# Editing a nanobody against an actinomycete ADF-H domain

The surface covered by this nanobody ran from the end of one helix, across the proline- and alanine-containing loop that follows it, to a short helical stretch near the target's C-terminus, with an acidic loop at one edge. Small nonpolar side chains lay there among glutamates and arginines. The target was an ADF-H domain-containing protein from Actinomycetes, and the sequence used may represent just one domain of it.

Target sequence: MSTGITVEDSCVSAFQELRSKRNVNTVIYKLGEGPDRVVLDYKGNLTHEELLRSLPAAEPRFVVYDLAFATPDGARWNKTMMISWLPEGADARQQAAHEEAEGILRDLLDGIHLWVRATRPTDLGYDALVAGTS

Starting nanobody (VHH) sequence: QVQLVESGGGLVQAGGSLRLSCAASGFTDNSYILYWYRQAPGKEREWVAAINLDNDRTEYADSVKGRFTISRDNAKNTVYLQMNSLKPEDTAVYYCYVYDYSEYWGQGTQVTVSA

Structure prediction before any mutation:
Amino acid sequence: MSTGITVEDSCVSAFQELRSKRNVNTVIYKLGEGPDRVVLDYKGNLTHEELLRSLPAAEPRFVVYDLAFATPDGARWNKTMMISWLPEGADARQQAAHEEAEGILRDLLDGIHLWVRATRPTDLGYDALVAGTS
Amino acid sequence: QVQLVESGGGLVQAGGSLRLSCAASGFTDNSYILYWYRQAPGKEREWVAAINLDNDRTEYADSVKGRFTISRDNAKNTVYLQMNSLKPEDTAVYYCYVYDYSEYWGQGTQVTVSA
């Protein structure tokens, strides 16, 4: 079967708001019903805890997150990360589509400092994310 | 101090029902997701069901859809897992789990389904 996953323009626009305007810290994408496209699920500002509570237990997501942290010397940093949320509850079709979409997003989006794969909330613990940015 | 305590496990014949409870305490609010996991002997722990306590959204693993129902009481301190049409394959230790700054696991409750 011929398949192609496209990315809706709103996804790119939301990414630019986060990366360039920095007026939001969180952009979340999901696969549409088809699943033949990546669509915008959320754009806004979430604390780390709110982000974790927003992720479905059985549905994949892509999260662009601007993580703010301080290093031990007191310097403050912001790092743009992509979280590839592929939870254990996702079925094989969802997994295959998510992996294809991940490749497309890697080629399309520029300026992401770190890609993180997560299957459980503990993979996205604050200290784990900060450690991954070093 | 966050604590999760499961109860309600036991031995039941195939086709029977059980209701598990997870009593949660020590959380500063009720804005978390409560997950049910299970682990059969010799197997990895697997996700079963979840409820988001902000909006009551529920999700289920395919293997239990239509048979298990997750709910909570009005006091919002206890989450239930109603397990109907039980199969021998459902035999496992069942755990409730919350991530809130750290992982919190209950001690587990054994469910055994005899043929």
């Amino acid at each position: 079967m011929s398949t192609g996953i496209t990315v809706e323009d709103s996804c790119v626009s939301a990414f630019q708001e986060l990366r360039s305007k920095r007026n939001v810290n969180t952009v979340i994408y999901k696969l549409g019903e088809g699943p033949d496209r990546v669509v915008l699920d959320y754009k806004g500002n979430l604390t780390h805890e709110e982000l974790l509570r927003s992720l479905p237990a059985a549905e994949p997501r892509f999260v662009v997150y601007d993580l703010a942290f301080a290093t031990p010397d007191g310097a403050r940093w912001n790092k743009t990360m992509m979280i590839s949320w592929l939870p254990e509850g996702a079925d094989a079709r969802q997994q295959a589509a998510h992996e294809e979409a991940e490749g497309i997003l890697r080629d399309l989006l520029d300026g992401i400092h770190l890609w993180v794969r997560a299957t459980r909330p503990t993979d996205l613990g604050y200290d784990a994310l900060v450690a991954g940015t070093s | 101090q966050v604590q999760l305590v499961e109860s309600g496990g036991g031995l039941v014949q195939a086709g029977g029902s059980l209701r598990l409870s997870c009593a949660a305490s020590g959380f500063t609010d009720n804005s978390y997701i409560l997950y049910w996991y299970r682990q059969a002997p010799g197997k990895e722990r697997e996700w079963v069901a979840a409820i988001n306590l902000d909006n009551d959204r529920t999700e289920y693993a395919d293997s239990v859809k239509g048979r298990f129902t997750i709910s909570r009481d009005n006091a919002k301190n206890t989450v239930y897992l109603q397990m109907n049409s039980l199969k021998p394959e459902d035999t496992a230790v069942y755990y409730c789990y919350v991530y809130d700054y750290s992982e919190y696991w209950g001690q587990g409750t054994q469910v055994t389904v005899s043929a």

Nothing was tested at the bench: all structures and all effects on binding were computed. Residues are numbered sequentially along each chain, not by an antibody scheme. Each mutant was built on, and compared with, the best design so far, called the template.

## The helix bearing target E49 and R53

The first mutant carried Y32L, which replaced an aromatic ring in CDR1 with a branched aliphatic side chain. Binder Y32 had only grazed target R53. The edit was predicted to destabilize the complex severely, and the mutant had no reliable pose from which to read contacts. So faint a contact hardly explained the loss; the tyrosine may instead have supported the shape of CDR1.

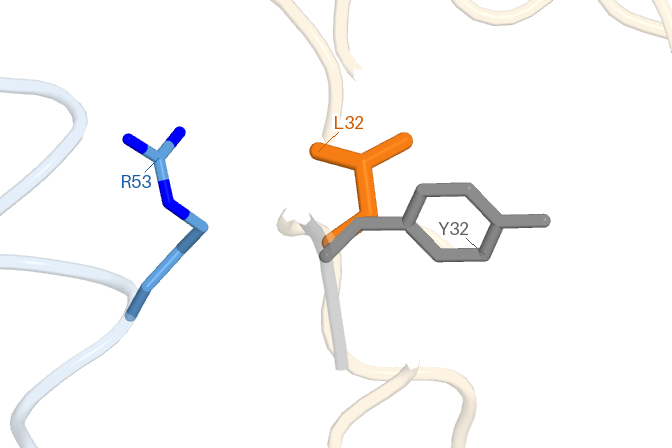
Y32L beside target R53, with the old side chain in gray, the new one in orange and the target's residues in blue. Dashes in these pictures mark polar contacts in a single prediction; the discussion ignores those that don't recur across predictions.

Y101G removed a whole side chain from CDR3, one that had hydrogen-bonded to target E49 and packed against it. The modelled interaction stayed about as strong, and the starting design remained the template. The glycine made no lasting contact with the target. Exposed hydrogen bonds compete with water, which may be why this one could be given up so cheaply.

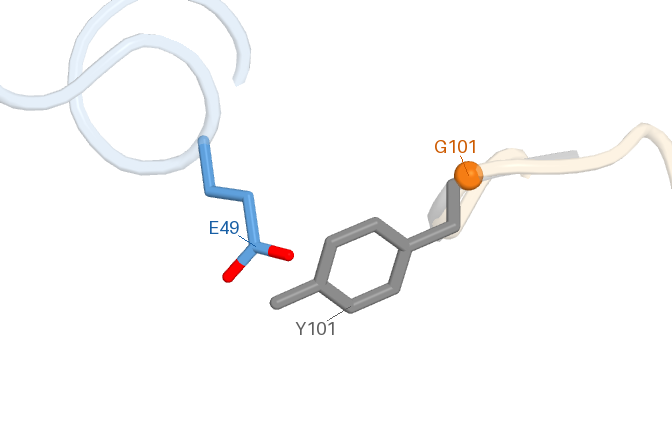
Y101G next to target E49.

## The patch around target P121 and its flanking charges

In Y97R, a long, positively charged side chain replaced a tyrosine at the base of CDR3 that had brushed target P121 and T122. This mutant underperformed badly in silico and could not be placed on the target with confidence. The light contacts offered little explanation, although an arginine might have been repelled by nearby target R120 or might have supported the loop less well.

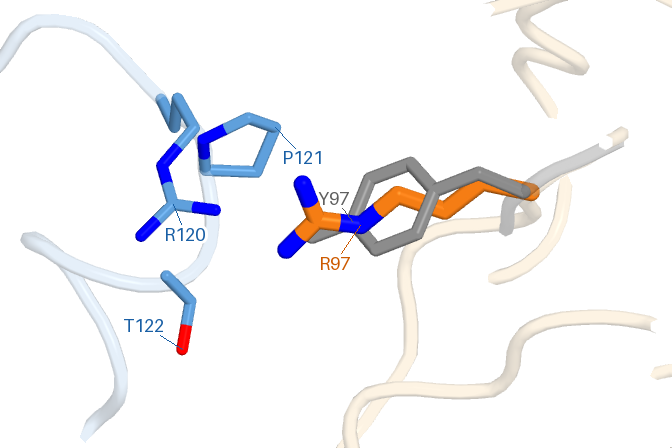
Y97R laid onto the template's pose, with target R120, P121 and T122.

Binder Y35, in CDR1, packed against both target A57 and P121, linking two separate stretches of the target chain. Y35I exchanged it for a shorter, still hydrophobic residue. The modelled interaction became much weaker, with no dependable pose. Isoleucine plausibly lacked the length and shape to span the two sites.

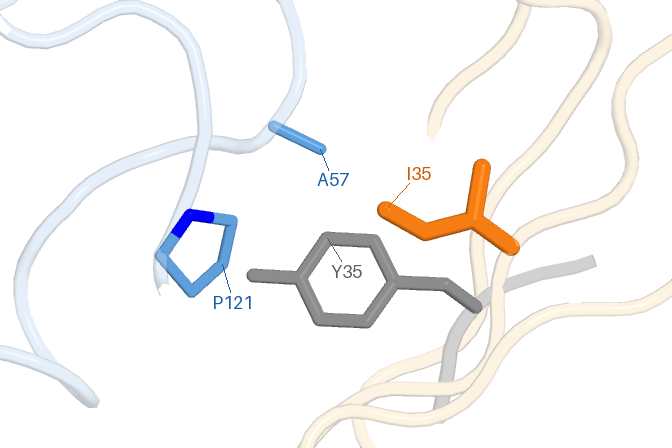
Y35I with target A57 and P121.

E103Q kept the size of a CDR3 side chain but removed its charge. Binder E103 had formed a salt bridge with target R120 and rested against T122. A large destabilization of the complex was predicted, and the binding mode became uncertain. Because glutamine so closely resembles glutamate in shape, the negative charge facing R120 was probably what mattered.

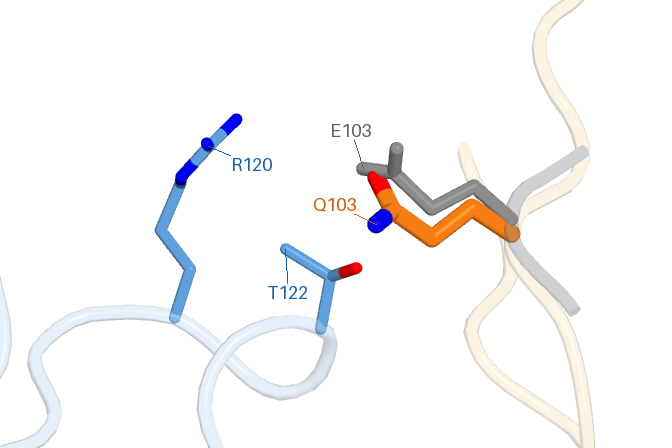
E103Q laid onto the template's pose, with target R120 and T122.

R57Q neutralized a charge in CDR2, where binder R57 formed a salt bridge with target E59 while also lying near the like-charged target R61. The mutant fell far short of the template in silico, and no trustworthy pose emerged. Any relief from repulsion seemed to be outweighed by the loss of arginine's ion pair or its long reach.

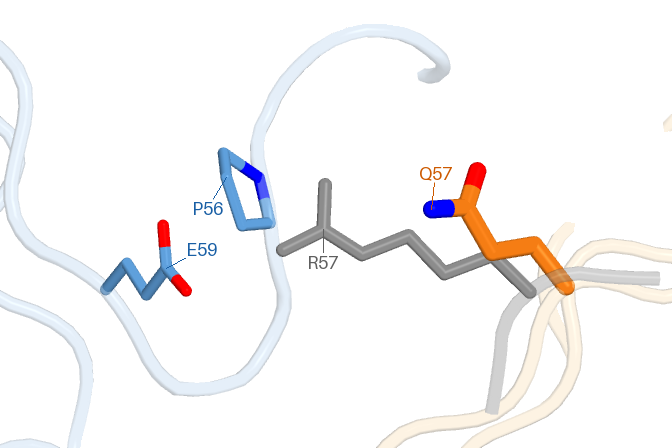
R57Q near target P56 and E59.

The CDR3 residue Y99 lay against target L52, P121, T122 and G125, and Y99V shrank it to a small branched side chain. The modelled interaction weakened sharply, leaving the nanobody without a well-defined position. A broad ring can cover a shallow, largely nonpolar patch, and valine was probably too short to do so. The starting design was still the template.

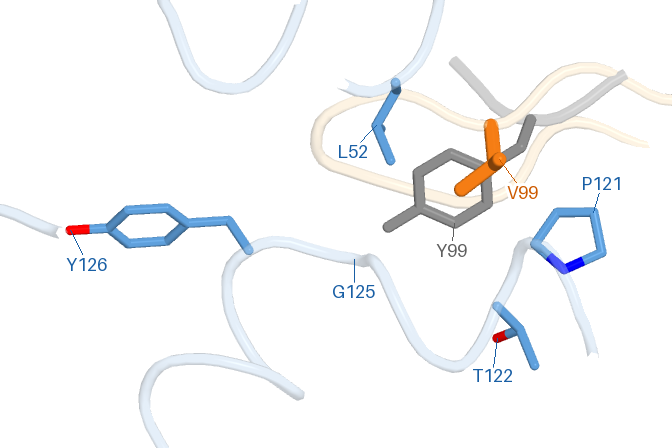
Y99V with target L52, P121, T122, G125 and Y126.

## CDR1 and CDR3 along the target helix

I33V trimmed one carbon from a CDR1 side chain that packed against target R53. The edit was predicted to stabilize the complex, and this mutant became the template. The valine still packed against R53, so the contacts did not account for the gain. A slightly smaller residue may have sat more comfortably against the helix in this design.

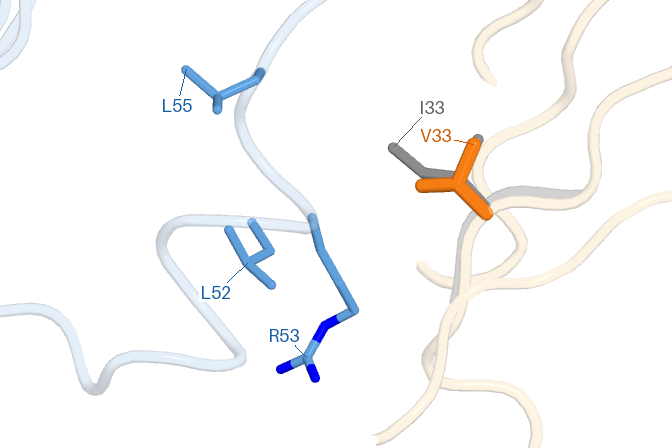
I33V with target L52, R53 and L55.

D100R reversed the charge of a CDR3 residue that had no consistent contact with the target. The mutant outperformed the template in silico, so the edit was carried forward alongside I33V. The new arginine only just reached target E49, while neighbouring binder Y101 gained a backbone hydrogen bond to that glutamate. Replacing a negative charge with a positive one near E49 likely made it easier for the loop to approach.

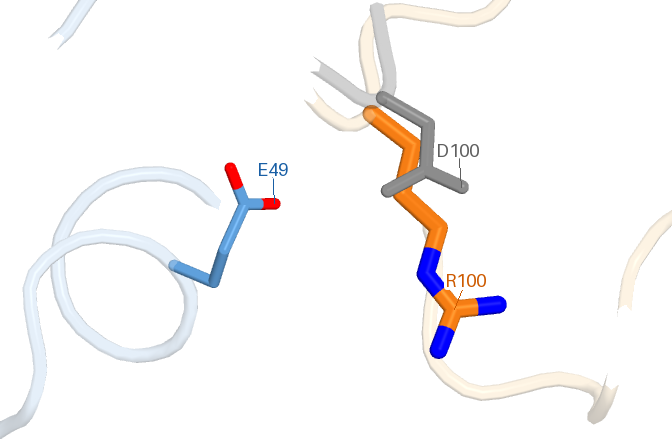
D100R near target E49.

S31L put a larger, hydrophobic side chain in CDR1, where the serine had been packing against target R53. The complex was predicted to be much less stable, and the edit was set aside. The leucine found no steady partner, and the interface shifted. Binder V33 lost its packing on R53, binder N52 its hydrogen bond to the R53 backbone, and binder Y101 its backbone hydrogen bond to E49.

New contacts did form: binder Y32 hydrogen-bonded to target E49 and packed on R53, and binder Y37 met target E88. They apparently did not compensate, which suggested that in this template leucine disturbed the way CDR1 sat on the helix.

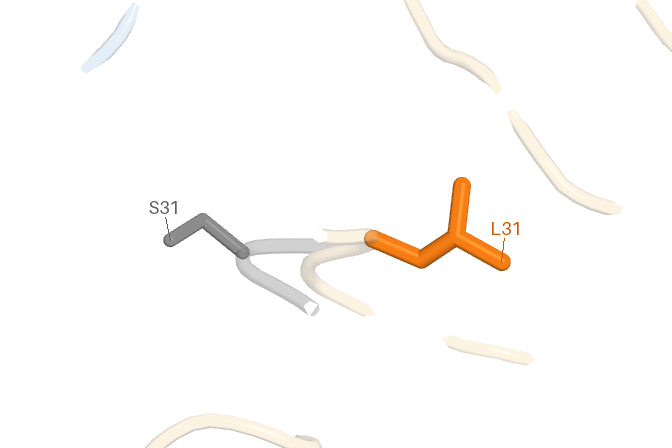
S31L with the template laid onto the mutant's pose and no target residue near enough to be drawn.

Y101G was then tried on the I33V/D100R template, in which the tyrosine packed against target E49 and made the backbone hydrogen bond to it. Predicted stability was essentially unchanged, and the template stayed. Glycine again had no persistent contact with the target. Similar results in two backgrounds suggested that this side chain contributed little overall.

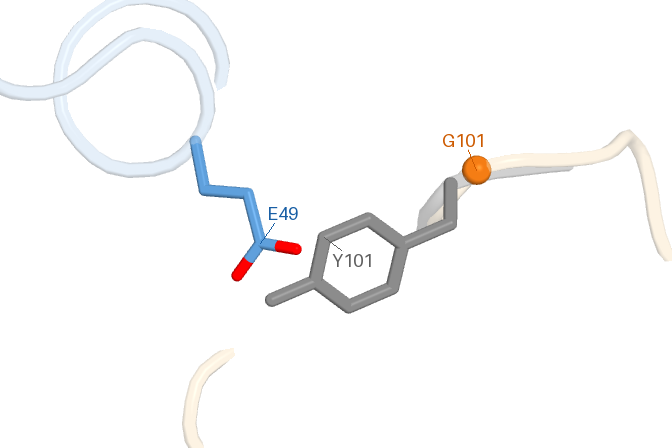
Y101G in the I33V/D100R background, beside target E49.

## Where CDR1 meets target A57, P121 and R53

Y35F deleted only the hydroxyl of the binder tyrosine that packed against target A57 and P121. The modelled interaction got far weaker, and no convincing pose was found. Since phenylalanine kept the ring, hydrophobic bulk alone seemed insufficient. The hydroxyl had shown no hydrogen bond to the target, so its role was unclear; it may have completed the fit or helped to organize the nanobody itself.

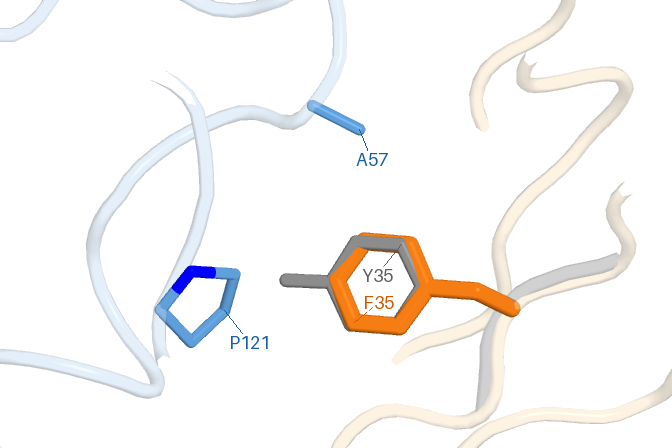
Y35F laid onto the template's pose, with target A57 and P121.

V33D placed a negative charge where the binder's valine packed against the positively charged target R53. The mutant underperformed the template by a wide margin in silico. The aspartate did form a salt bridge with R53, and binder R100 gained one with target E49. However, binder S31 no longer packed on R53, binder N52 lost its hydrogen bond to the R53 backbone, and binder Y101 lost its backbone hydrogen bond to E49.

An arginine offers a nonpolar stem as well as a charged tip. Position 33 appeared to suit packing on the stem, and the ion pairs probably could not repay the cost of stripping water from an aspartate and disturbing its neighbours.

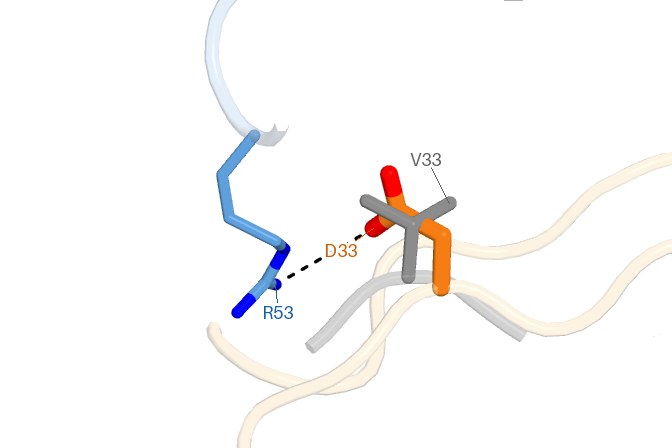
V33D against target R53.

Y35T offered a hydroxyl on a small side chain in place of the tyrosine spanning target A57 and P121. This edit was predicted to destabilize the complex heavily, and its pose was unresolved. Taken together, the isoleucine, phenylalanine and threonine mutants implied that the position needed both the ring and the hydroxyl at its tip.

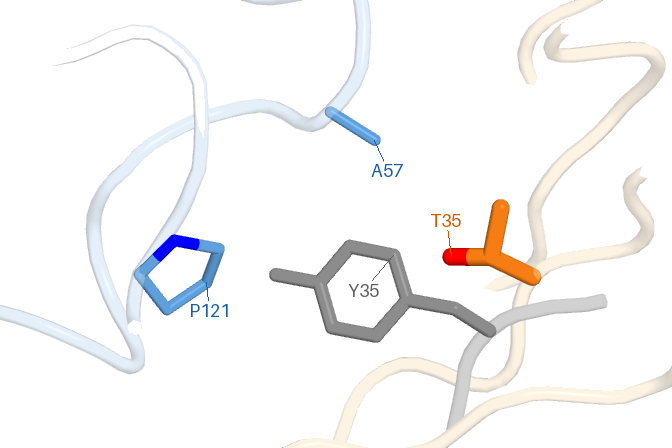
Y35T with target A57 and P121.

## The CDR loops and the framework contact

S31L/D56G/T58I/Y101G changed all three CDRs of the I33V/D100R template at once. Binder S31 had packed against target R53, and binder Y101 had packed on and backbone-bonded to target E49, whereas D56 and T58 in CDR2 had no regular target contacts. The modelled interaction grew stronger, and all four edits passed into the new template.

This time binder L31 packed against R53, while G56, I58 and G101 had no sustained contact with the target. In the framework, binder W47 gained packing and a backbone hydrogen bond with target E88. No single edit could be credited, since S31L alone had been strongly unfavorable, Y101G alone had been neutral, and the CDR2 edits were never tried separately. Together they may have let the nanobody settle in a way that accommodated the leucine.

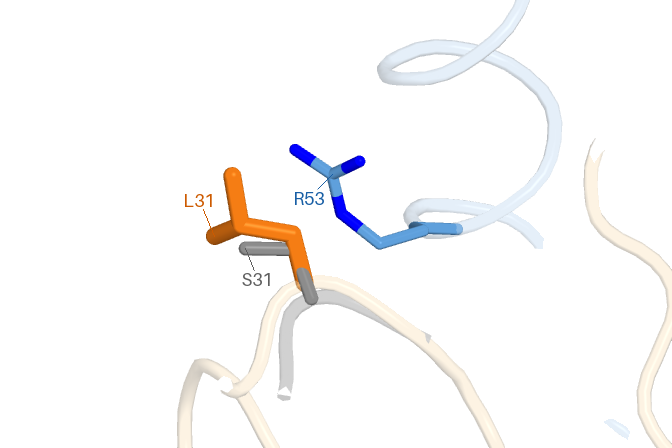
The S31L edit of the combined mutant, with target R53.

V33I restored the original isoleucine where the template's valine packed against target R53. The mutant performed about equally in silico, so valine was retained. Isoleucine also packed on R53, although binder W47 lost its backbone hydrogen bond to target E88. Valine's earlier advantage thus seemed to depend on the surrounding sequence, with either residue acceptable here.

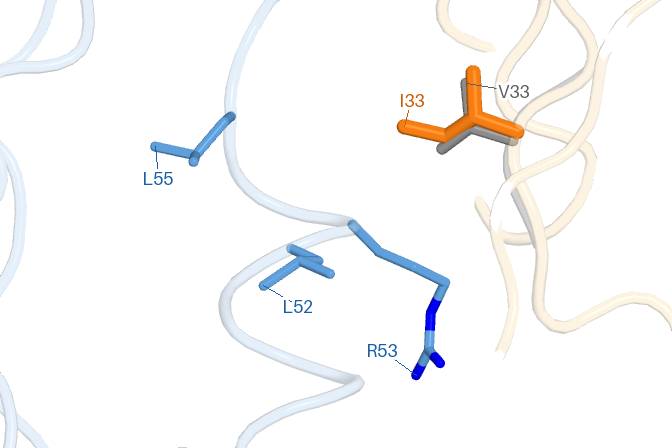
V33I with target L52, R53 and L55.

## What the target wants from a binder

The best design overall was S31L/I33V/D56G/T58I/D100R/Y101G. It far outperformed the starting nanobody in silico, and its interface was predicted with confidence.

Final sequence: QVQLVESGGGLVQAGGSLRLSCAASGFTDNLYVLYWYRQAPGKEREWVAAINLDNGRIEYADSVKGRFTISRDNAKNTVYLQMNSLKPEDTAVYYCYVYRGSEYWGQGTQVTVSA

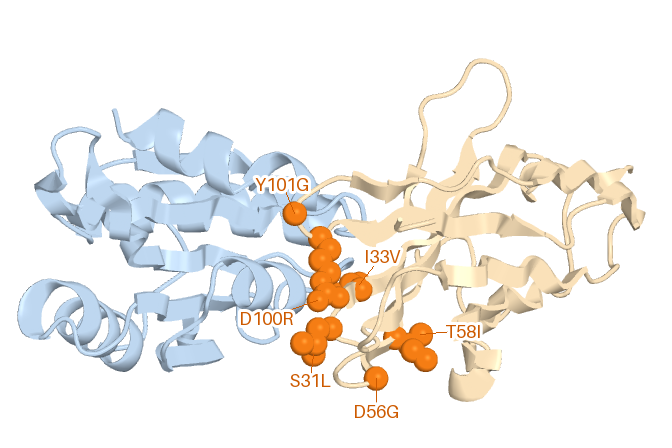
The whole final complex, with the target in pale blue, the binder in pale orange and the side chains that differ from the start as orange spheres.

The predictions favored a core of binder tyrosines, with Y35 across target A57 and P121, and Y99 over target L52, P121 and T122. They also favored keeping Y32 and Y97, despite their faint contacts. Around target R53, they preferred a compact aliphatic residue at binder position 33, with leucine at 31 accepted only in combination with other edits. In the final model, binder N52 hydrogen-bonded to the R53 backbone and binder D54 paired with its charge, though neither was edited.

Among the charges, the predictions favored a glutamate at binder position 103 for target R120 and an arginine at 100, which in the final model formed a salt bridge with target E49. Arginine was also preferred to glutamine at binder position 57, although it ended up packing on target P56 without its original salt bridge. Binder W47 and E59, both left untested, held the target's A57 and A58 through packing and, for E59, hydrogen bonds to their backbone. Binder position 101 needed no side chain.

The changes to avoid, by these predictions, were replacing the core or supporting tyrosines, even as gently as Y35F, neutralizing binder R57 or E103, and putting an acid at binder position 33 to gain a salt bridge with target R53.